# Reading an antibody interface with a bacterial DUF4926 protein

A phenylalanine stands on one strand of the target, its aromatic ring just two places along the chain from a histidine. The target is a bacterial DUF4926 domain-containing protein, possibly a single domain of it, and the binder was an antibody Fv.

Target sequence: MAELAFKELEAVALRQDLPEFGLVAGDVGTVVFVHLDGQGYEVEFTDADGRTLAVQTLLPDQLAAVRGRQILHVRPLTTATS

Starting design: VH: QVQLQESGPGLVKPSETLSLTCTVSGFSVKFQPLHWVRQAPGKGLEWLGVILYGGLTGYNTPFTSRLTISVDTSKNQFSLKLSSVTAADTAVYYCARQEPMAFDHWGQGTLVTVSS VL: EIVLTQSPDFQSVTPKEKVTITCRASQSVGNFFHWYQQKPDQSPKLLIKHISTSLSGIPSRFSGSGSGTDFTLTINSLEAEDAATYYCQQMDLLSSTFGQGTKLEIK

Predicted starting complex, target first:
């Protein structure tokens, strides 16, 4: 069994900003699909109401685990002009 | 405001290398999977390949020995090179952006003719 | 390699008719299956993504359905502007294929 960095439905955090979508490093998304035994991931980012902000194809080195000794924080979304 | 624009020579001699550049605006080539697709005159669409973050590429099987896709993040461009061309490589070449897992924006296409 | 076979290759249609285009995959494909419209001398345009997801700016008369190996694009009440060639596509992280295309003409 090849090892997977992340599993379907796992929470993951961005390691880099996605400025086209107003997302920054540390923002948390959910793995919605695992490509080619973990060579890539489809990740959905939502707001607090569950509205999809983006679905992105991301590589393992663009993502970090959300596990263990971490505190989750709320980041308010801002308008493009703020 | 997302735009992709193909550029390169319209005529390439057999056995030489076809070289095209896609210049993009409204997004960064660094953050998006980018594809090349071609269409021979009067024929359907043929997927050629993709480049992902970090330079990982996937090529359509018939092209694996001849095709190179690369990115230049400083110029916000990505490129296609197809070596050892023949008349069968005559086509309109498109660049396209993937988002999410579909081609949401395409360039206008550029015709490349392979002829002596 | 996954081969996508569309049916029909051509169809001449009258405005306001319902049009159905099918796409069959040579093996099961996942949810990253899409439909594109291409008018003469234009680039392809994404119509339906992920089998059935509608896109902003695309008329509601276009809908998609299917799963596994059998997929359908439906145009309810065809308009004259819908005369075009339609392509199905499947894709994965590092690969993709297109169907051969279906050309619709207006009578």
């Amino acid at each position: 069994m090849a090892e997977l960095a992340f599993k379907e439905l796992e929470a993951v955090a961005l390691r880099q900003d996605l400025p086209e979508f107003g997302l920054v490093a540390g923002d948390v998304g959910t793995v919605v699909f695992v490509h080619l035994d973990g060579q890539g991931y489809e990740v959905e980012f939502t707001d607090a109401d569950g509205r999809t902000l983006a679905v992105q194809t991301l590589l393992p080195d663009q993502l970090a685990a959300v596990r263990g000794r971490q505190i989750l924080h709320v980041r308010p979304l801002t308008t493009a002009t703020s | 405001q997302v735009q992709l624009q193909e550029s390169g020579p319209g005529l390439v001699k057999p056995s030489e290398t076809l070289s095209l550049t896609c210049t993009v605006s409204g997004f960064s080539v660094k953050f998006q999977p980018l594809h090349w697709v071609r269409q021979a005159p009067g024929k359907g669409l043929e997927w050629l390949g993709v480049i992902l973050y970090g330079g990982l590429t996937g090529y359509n099987t018939p092209f694996t020995s001849r095709l190179t896709i690369s990115v230049d993040t400083s110029k916000n461009q990505f490129s296609l090179k197809l070596s050892s061309v023949t008349a069968a490589d005559t086509a309109v070449y498109y660049c396209a952006r993937q988002e999410p897992m579909a081609f949401d924006h395409w360039g206008q296409g550029t015709l490349v003719t392979v002829s002596s | 390699e996954i081969v996508l076979t569309q049916s029909p290759d051509f169809q001449s249609v009258t405005p306001k008719e319902k049009v159905t285009i099918t796409c069959r995959a040579s093996q099961s494909v996942g949810n990253f299956f899409h439909w594109y419209q291409q008018k003469p001398d234009q680039s392809p345009k994404l119509l339906i993504k992920h089998i059935s997801t509608s896109l902003s700016g695309i008329p509601s008369r276009f809908s998609g359905s299917g799963s596994g190996t059998d997929f359908t694009l439906t145009i309810n009440s065809l308009e004259a502007e819908d005369a075009a060639t339609y392509y199905c596509q499947q894709m994965d992280l590092l690969s993709s294929t297109f169907g051969q295309g279906t050309k619709l003409e207006i009578k």

All structures and outcomes here were computed, and none was measured in an assay. Binder residues are marked VH or VL and numbered sequentially along each chain. Each trial edited the incumbent, the best design so far, and was compared with it.

## 1. VH F31Y + VH Y53P

These edits added a hydroxyl to a CDR-H1 ring and replaced a CDR-H2 tyrosine with proline. The starting design could not be placed reliably on the target, so the old contacts were unknown.

The pair lowered predicted affinity, and the start remained the incumbent. The variant's placement was also uncertain, leaving no contacts to explain the result.

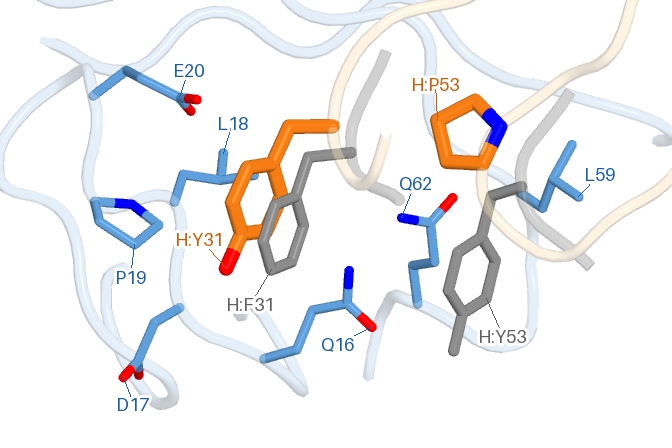
VH F31Y + VH Y53P near target L18, E20, L59 and Q62, with old side chains gray, new ones orange and target residues blue. Dashes in these pictures mark polar contacts in a single prediction; the description keeps to bonds found in a majority of the models.

## 2. VH F31Y + VL N31K

The same CDR-H1 edit was paired with a lysine in CDR-L1, again with no dependable contacts for the old residues.

Predicted binding improved greatly, and this variant became the incumbent. The Fv now had a defined position, with VH Y31 against target Q16 and L18, and VL K31 against target F33. Tyrosine's ring and lysine's long hydrocarbon stem both suit nonpolar surfaces, so they may have anchored separate patches. Neither edit could be credited alone.

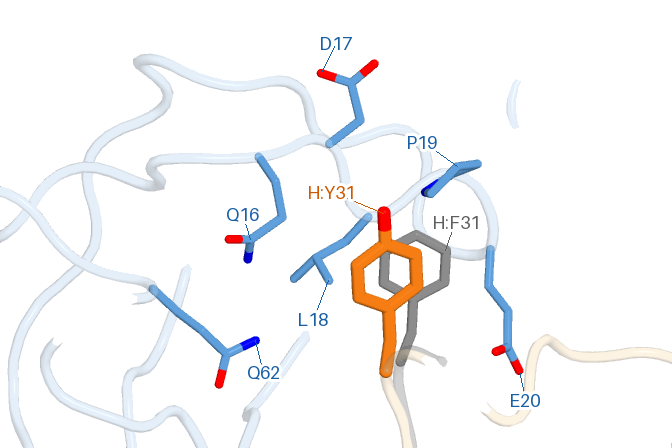
VH F31Y beside target Q16, L18, P19 and E20.

## 3. VH Q32Y

In CDR-H1, VH Q32 had hydrogen-bonded to target Q56.

Modelled in complex with the target, the tyrosine variant seemed about the same as a binder, and the incumbent stayed. VH Y32 hydrogen-bonded to target E20 and leaned on target F21, while VH Y31 also reached target E20. These gains may simply have balanced the bond given up.

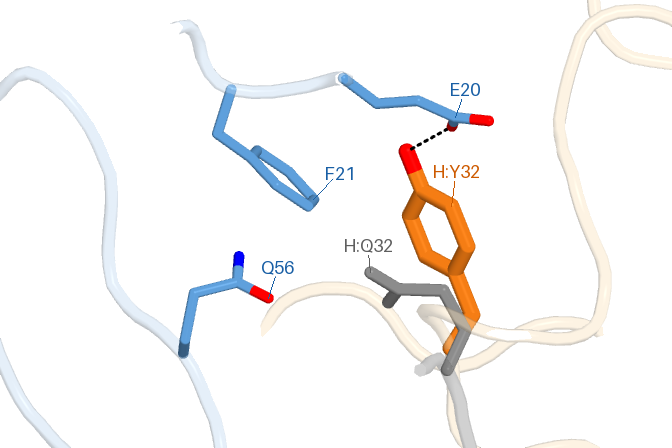
VH Q32Y with target E20, F21 and Q56.

## 4. VH Q32Y + VH L56R

The tyrosine was tried again, alongside an arginine in CDR-H2. VH Q32 had bonded to target Q56, and VH L56 had rested against target L59.

With both edits, engagement was predicted to be impaired, and neither was kept. VH Y32 again met target E20 and F21. VH R56 hydrogen-bonded to target Q39 and VH Y53 to target Q16, but VH Q98 lost its bond to target T57. Since VH Q32Y alone had been neutral, the arginine was the likelier cause, perhaps because polar contacts did not repay the loss of leucine-to-leucine packing.

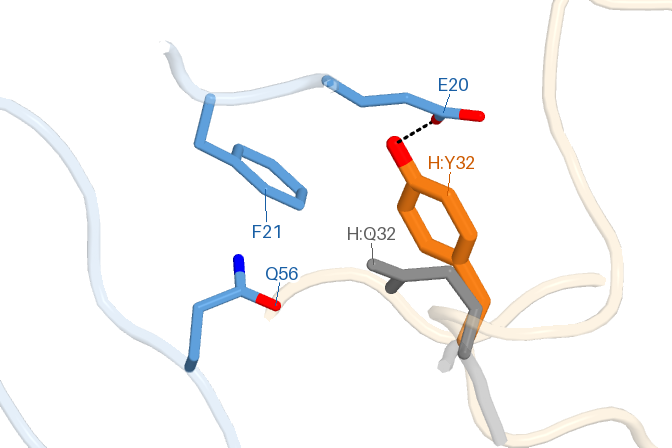
The VH Q32Y edit of this pair, with target E20, F21 and Q56.

## 5. VH Y53T + VH R97H

VH Y53 had lain against target L59 and Q62, and VH R97 in CDR-H3 had formed a salt bridge with target E20.

Together the edits reduced computed affinity, so the incumbent held. VH T53 hydrogen-bonded to target Q62 but lacked the ring's packing, and VH H97 made no lasting contact. Histidine is shorter than arginine and mostly uncharged, a poor substitute opposite a glutamate. Either loss could have mattered.

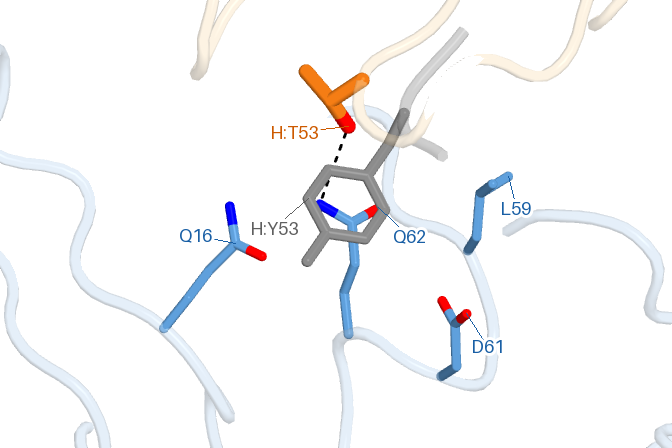
VH Y53T among target Q16, L59, D61 and Q62.

## 6. VH E99Q + VL F32M

VH E99 in CDR-H3 had touched target F21 and hydrogen-bonded to target Q56. VL F32 in CDR-L1 had nestled against target F33 and H35.

Modelled binding deteriorated sharply, and the pair was dropped. No reliable complex emerged. A flexible methionine may have failed to replace a flat ring among the target's aromatic side chains, although this trial could not separate the edits.

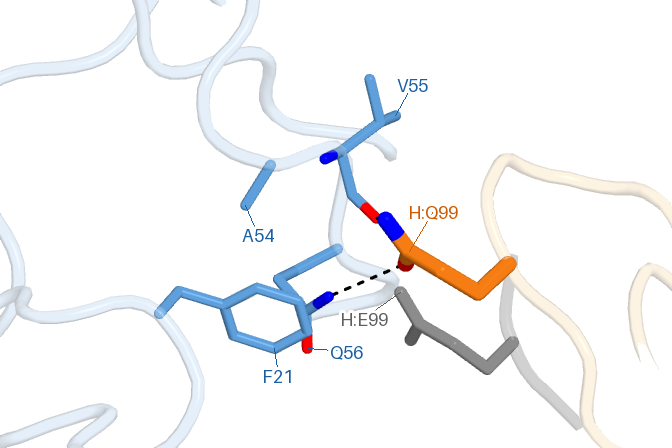
VH E99Q near target F21, V55 and Q56.

## 7. VH M101T

From CDR-H3, VH M101 had reached across to target H35 and E42.

The threonine variant was modelled as a far weaker binder and was set aside. The Fv sat differently on the target, with VH T101 touching target L36. Because this edit came alone, it showed that the position mattered. A short, branched, polar side chain probably could not fill the space that methionine had occupied.

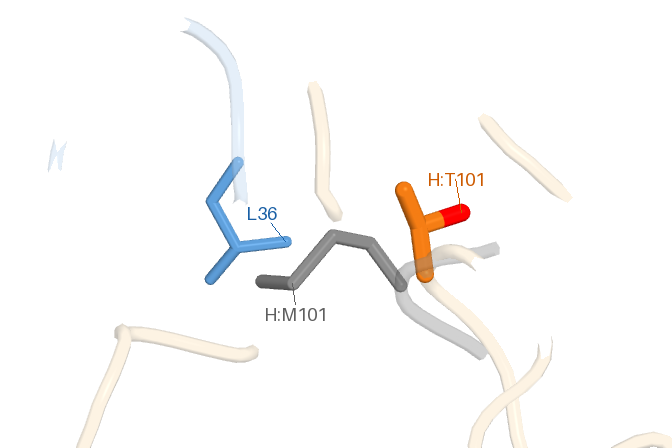
VH M101T near target L36, with the old binder laid onto the new pose.

## 8. VH L56K + VL F32P

VH L56 had contacted target L59, and the VL F32 ring had met target F33 and H35.

After these edits, engagement was expected to be severely impaired, and the incumbent stayed. The variant could not be positioned with confidence. Both edits removed hydrophobic side chains, and proline may also have distorted CDR-L1. Together with trial 6, this suggested a need for the VL F32 ring without isolating it.

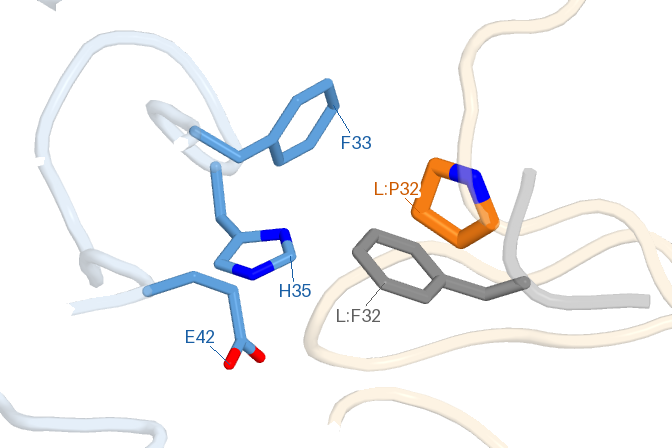
VL F32P with target F33, H35 and E42.

## 9. VH Y53P + VL S54L

VH Y53 had packed against target L59 and Q62, whereas VL S54 in CDR-L2 had no regular partner on the target.

These edits lowered predicted affinity and were not carried forward. VH P53 only grazed target L59 and Q62, and VL L54 made no consistent contact. VH L56 also lost its hold on target L59, and VH Q32 its bond to target Q56. The proline was the more plausible cause, since it removed the aromatic ring and may have shifted its surroundings.

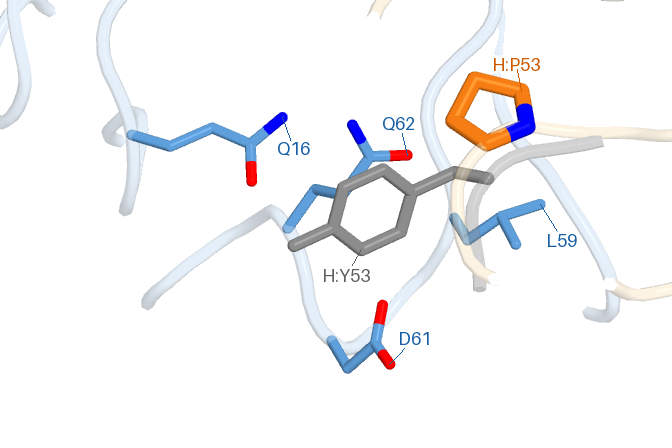
VH Y53P beside target Q16, L59, D61 and Q62.

## 10. VH Y53G + VL L94I

Glycine removed the VH side chain that had covered target L59 and Q62. In CDR-L3, isoleucine replaced a leucine that had touched target L36.

Computed binding fell steeply, leaving the incumbent in place. There was no trustworthy complex to inspect. Glycine may have left a gap and loosened CDR-H2, though the altered branching at VL position 94 could also have contributed.

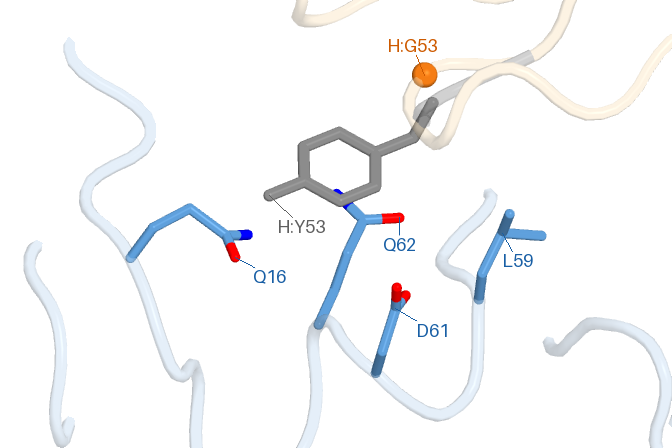
VH Y53G near target L59 and Q62, with the variant laid onto the earlier design's pose.

## 11. VH Q32Y + VL G30S

VH Q32 had bonded to target Q56, while VL G30 in CDR-L1 had made no stable contact.

In the modelled complex this variant seemed a stronger binder, and it became the incumbent. VH Y32 hydrogen-bonded to target E20 and lay against target F21, and VH Y31 gained contact with target E20. VL S30 now touched target F33, which VL K31 released. As VH Q32Y alone had been neutral, the gain probably came from the serine's added surface, by itself or in concert with the tyrosine.

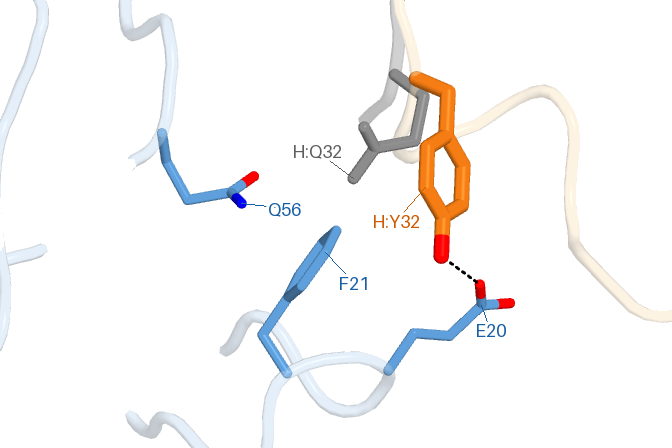
VH Q32Y shown against target E20, F21 and Q56.

## 12. VH Y31I + VL D92V

VH Y31 had stretched along target L18, P19 and E20. VL D92 in CDR-L3 had only brushed target H35 and L36.

With this pair, predicted engagement was badly impaired, and the incumbent held. The Fv no longer had a dependable placement. Isoleucine may have been unable to cover the target loop as a broad ring did, but a cost from removing the aspartate could not be excluded.

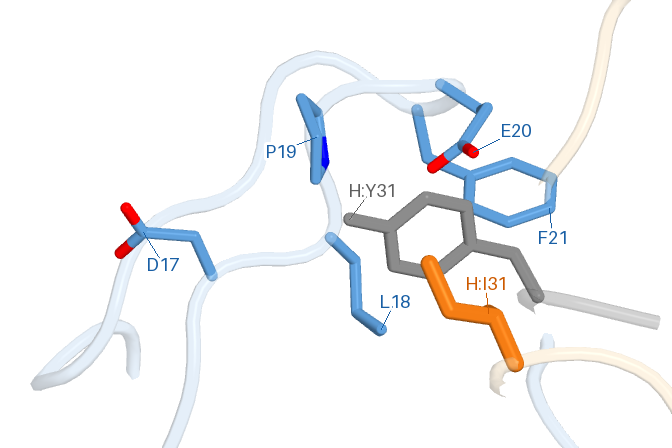
VH Y31I beside the target loop from D17 to F21.

## 13. VH S28K + VH Y32W

Both CDR-H1 residues had engaged target E20, VH S28 through a backbone hydrogen bond. VH Y32 had also touched target F21.

The edits left predicted affinity essentially unchanged and were not adopted. VH K28 kept the backbone bond and added packing against target E20, while VH W32 reproduced the tyrosine's contacts. Elsewhere, VH E99 lost its contacts with target F21 and Q56. The tolerance made chemical sense: a backbone bond can survive a new side chain, and tryptophan also offers a ring and a hydrogen-bond donor.

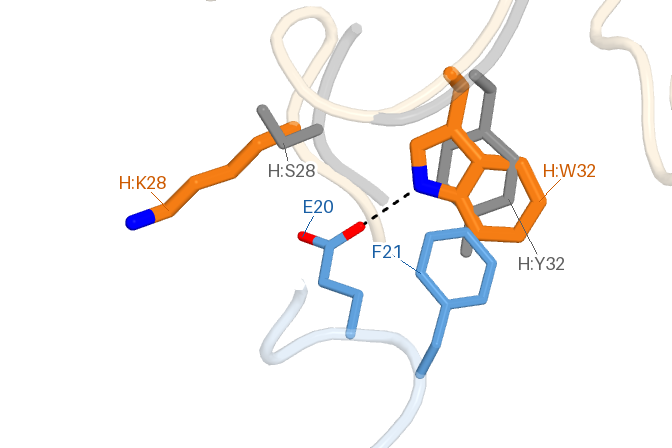
VH S28K + VH Y32W with target E20 and F21.

## 14. VH E99Q

This edit removed a negative charge while keeping nearly the same shape. VH E99 had contacted target F21 and bonded to target Q56.

Predicted binding improved, giving a new incumbent. VH Q99 kept both contacts and added a hydrogen bond to the backbone of target V55. VH P100 settled against that valine, while VH Y53 bonded to the backbone of target T57 and touched target L58. Glutamine can donate a hydrogen bond where charged glutamate cannot, which probably drew the loops against this strand. The result also pointed to VL F32M as the likelier problem in trial 6, though the background differed.

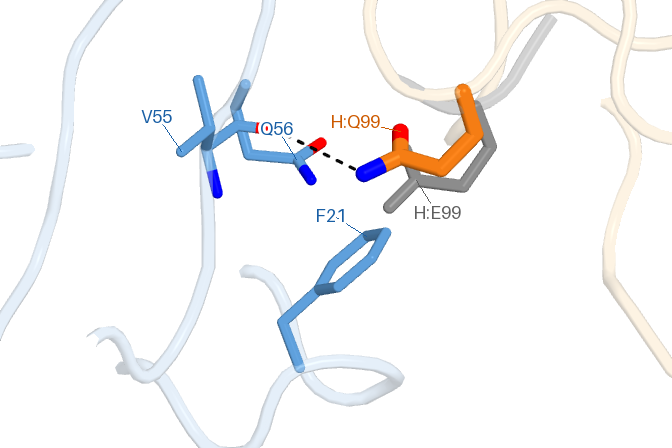
VH E99Q alongside target F21, V55 and Q56.

## 15. VH Y53I + VL S30G

VH Y53 had bonded to the backbone of target T57 and packed against target T57, L58 and Q62. VL S30 had touched target F33.

The modelled variant seemed a weaker binder, so the incumbent remained. VH I53 only skimmed target T57, L59 and Q62, and VL G30 had no persistent contact, although VH Q98 gained a bond to target T57. Both edits shed packing, and isoleucine has no hydroxyl, so each may have contributed.

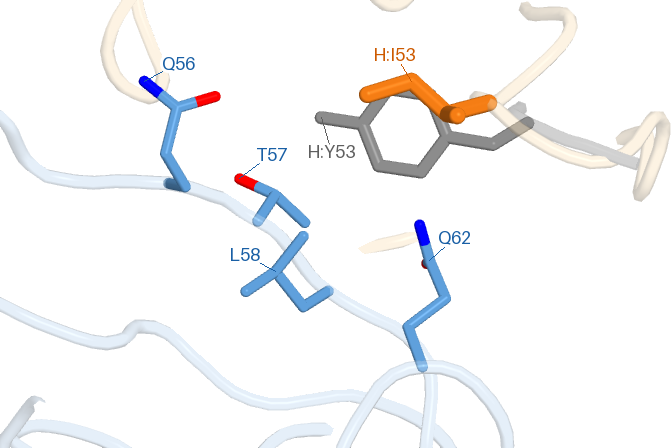
VH Y53I with target Q56, T57, L58 and Q62.

## The best design and what the target wants

The best design came from trial 14 and carried VH F31Y + VH Q32Y + VH E99Q + VL G30S + VL N31K. Its predicted binding was far better than the start's, and its interface was modelled with confidence.

Final design: VH: QVQLQESGPGLVKPSETLSLTCTVSGFSVKYYPLHWVRQAPGKGLEWLGVILYGGLTGYNTPFTSRLTISVDTSKNQFSLKLSSVTAADTAVYYCARQQPMAFDHWGQGTLVTVSS VL: EIVLTQSPDFQSVTPKEKVTITCRASQSVSKFFHWYQQKPDQSPKLLIKHISTSLSGIPSRFSGSGSGTDFTLTINSLEAEDAATYYCQQMDLLSSTFGQGTKLEIK

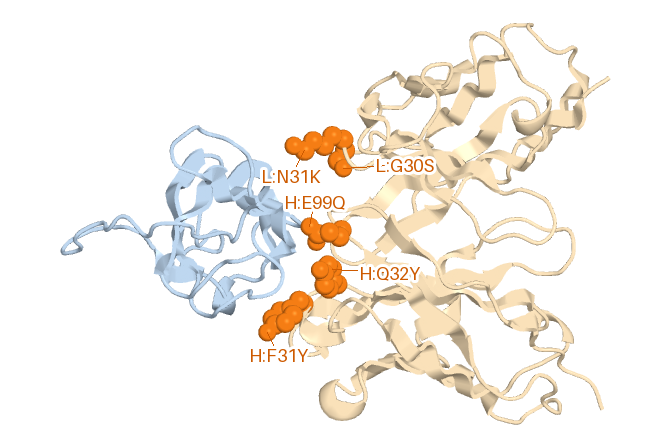
The whole final complex, with the target pale blue, the binder pale orange and side chains that differ from the start as orange spheres.

At the target's L18 to F21 loop, the predictions favored aromatic side chains: tyrosine at VH 31, and a hydrogen-bonding ring at VH 32, where tryptophan was tolerated alongside VH S28K. Along target V55 to Q62, they favored a neutral amide at VH 99, tyrosine at VH 53 and leucine at VH 56, with VH P100 adding packing.

Around target F33, H35 and E42, they favored the long methionine at VH 101 and the phenylalanine at VL 32. In the final model, VL S30 and VL K31 both met target F33, while VL L93 and VL L94 covered target L36, the former also reaching target H35, Q39 and G40.

The clearest edit to avoid was VH M101T. The predictions also disfavored every variant that replaced VH Y53 or VL F32, put a positive charge at VH 56, removed the ring at VH 31 or gave up the VH R97 salt bridge, although each of those changes came paired with another edit.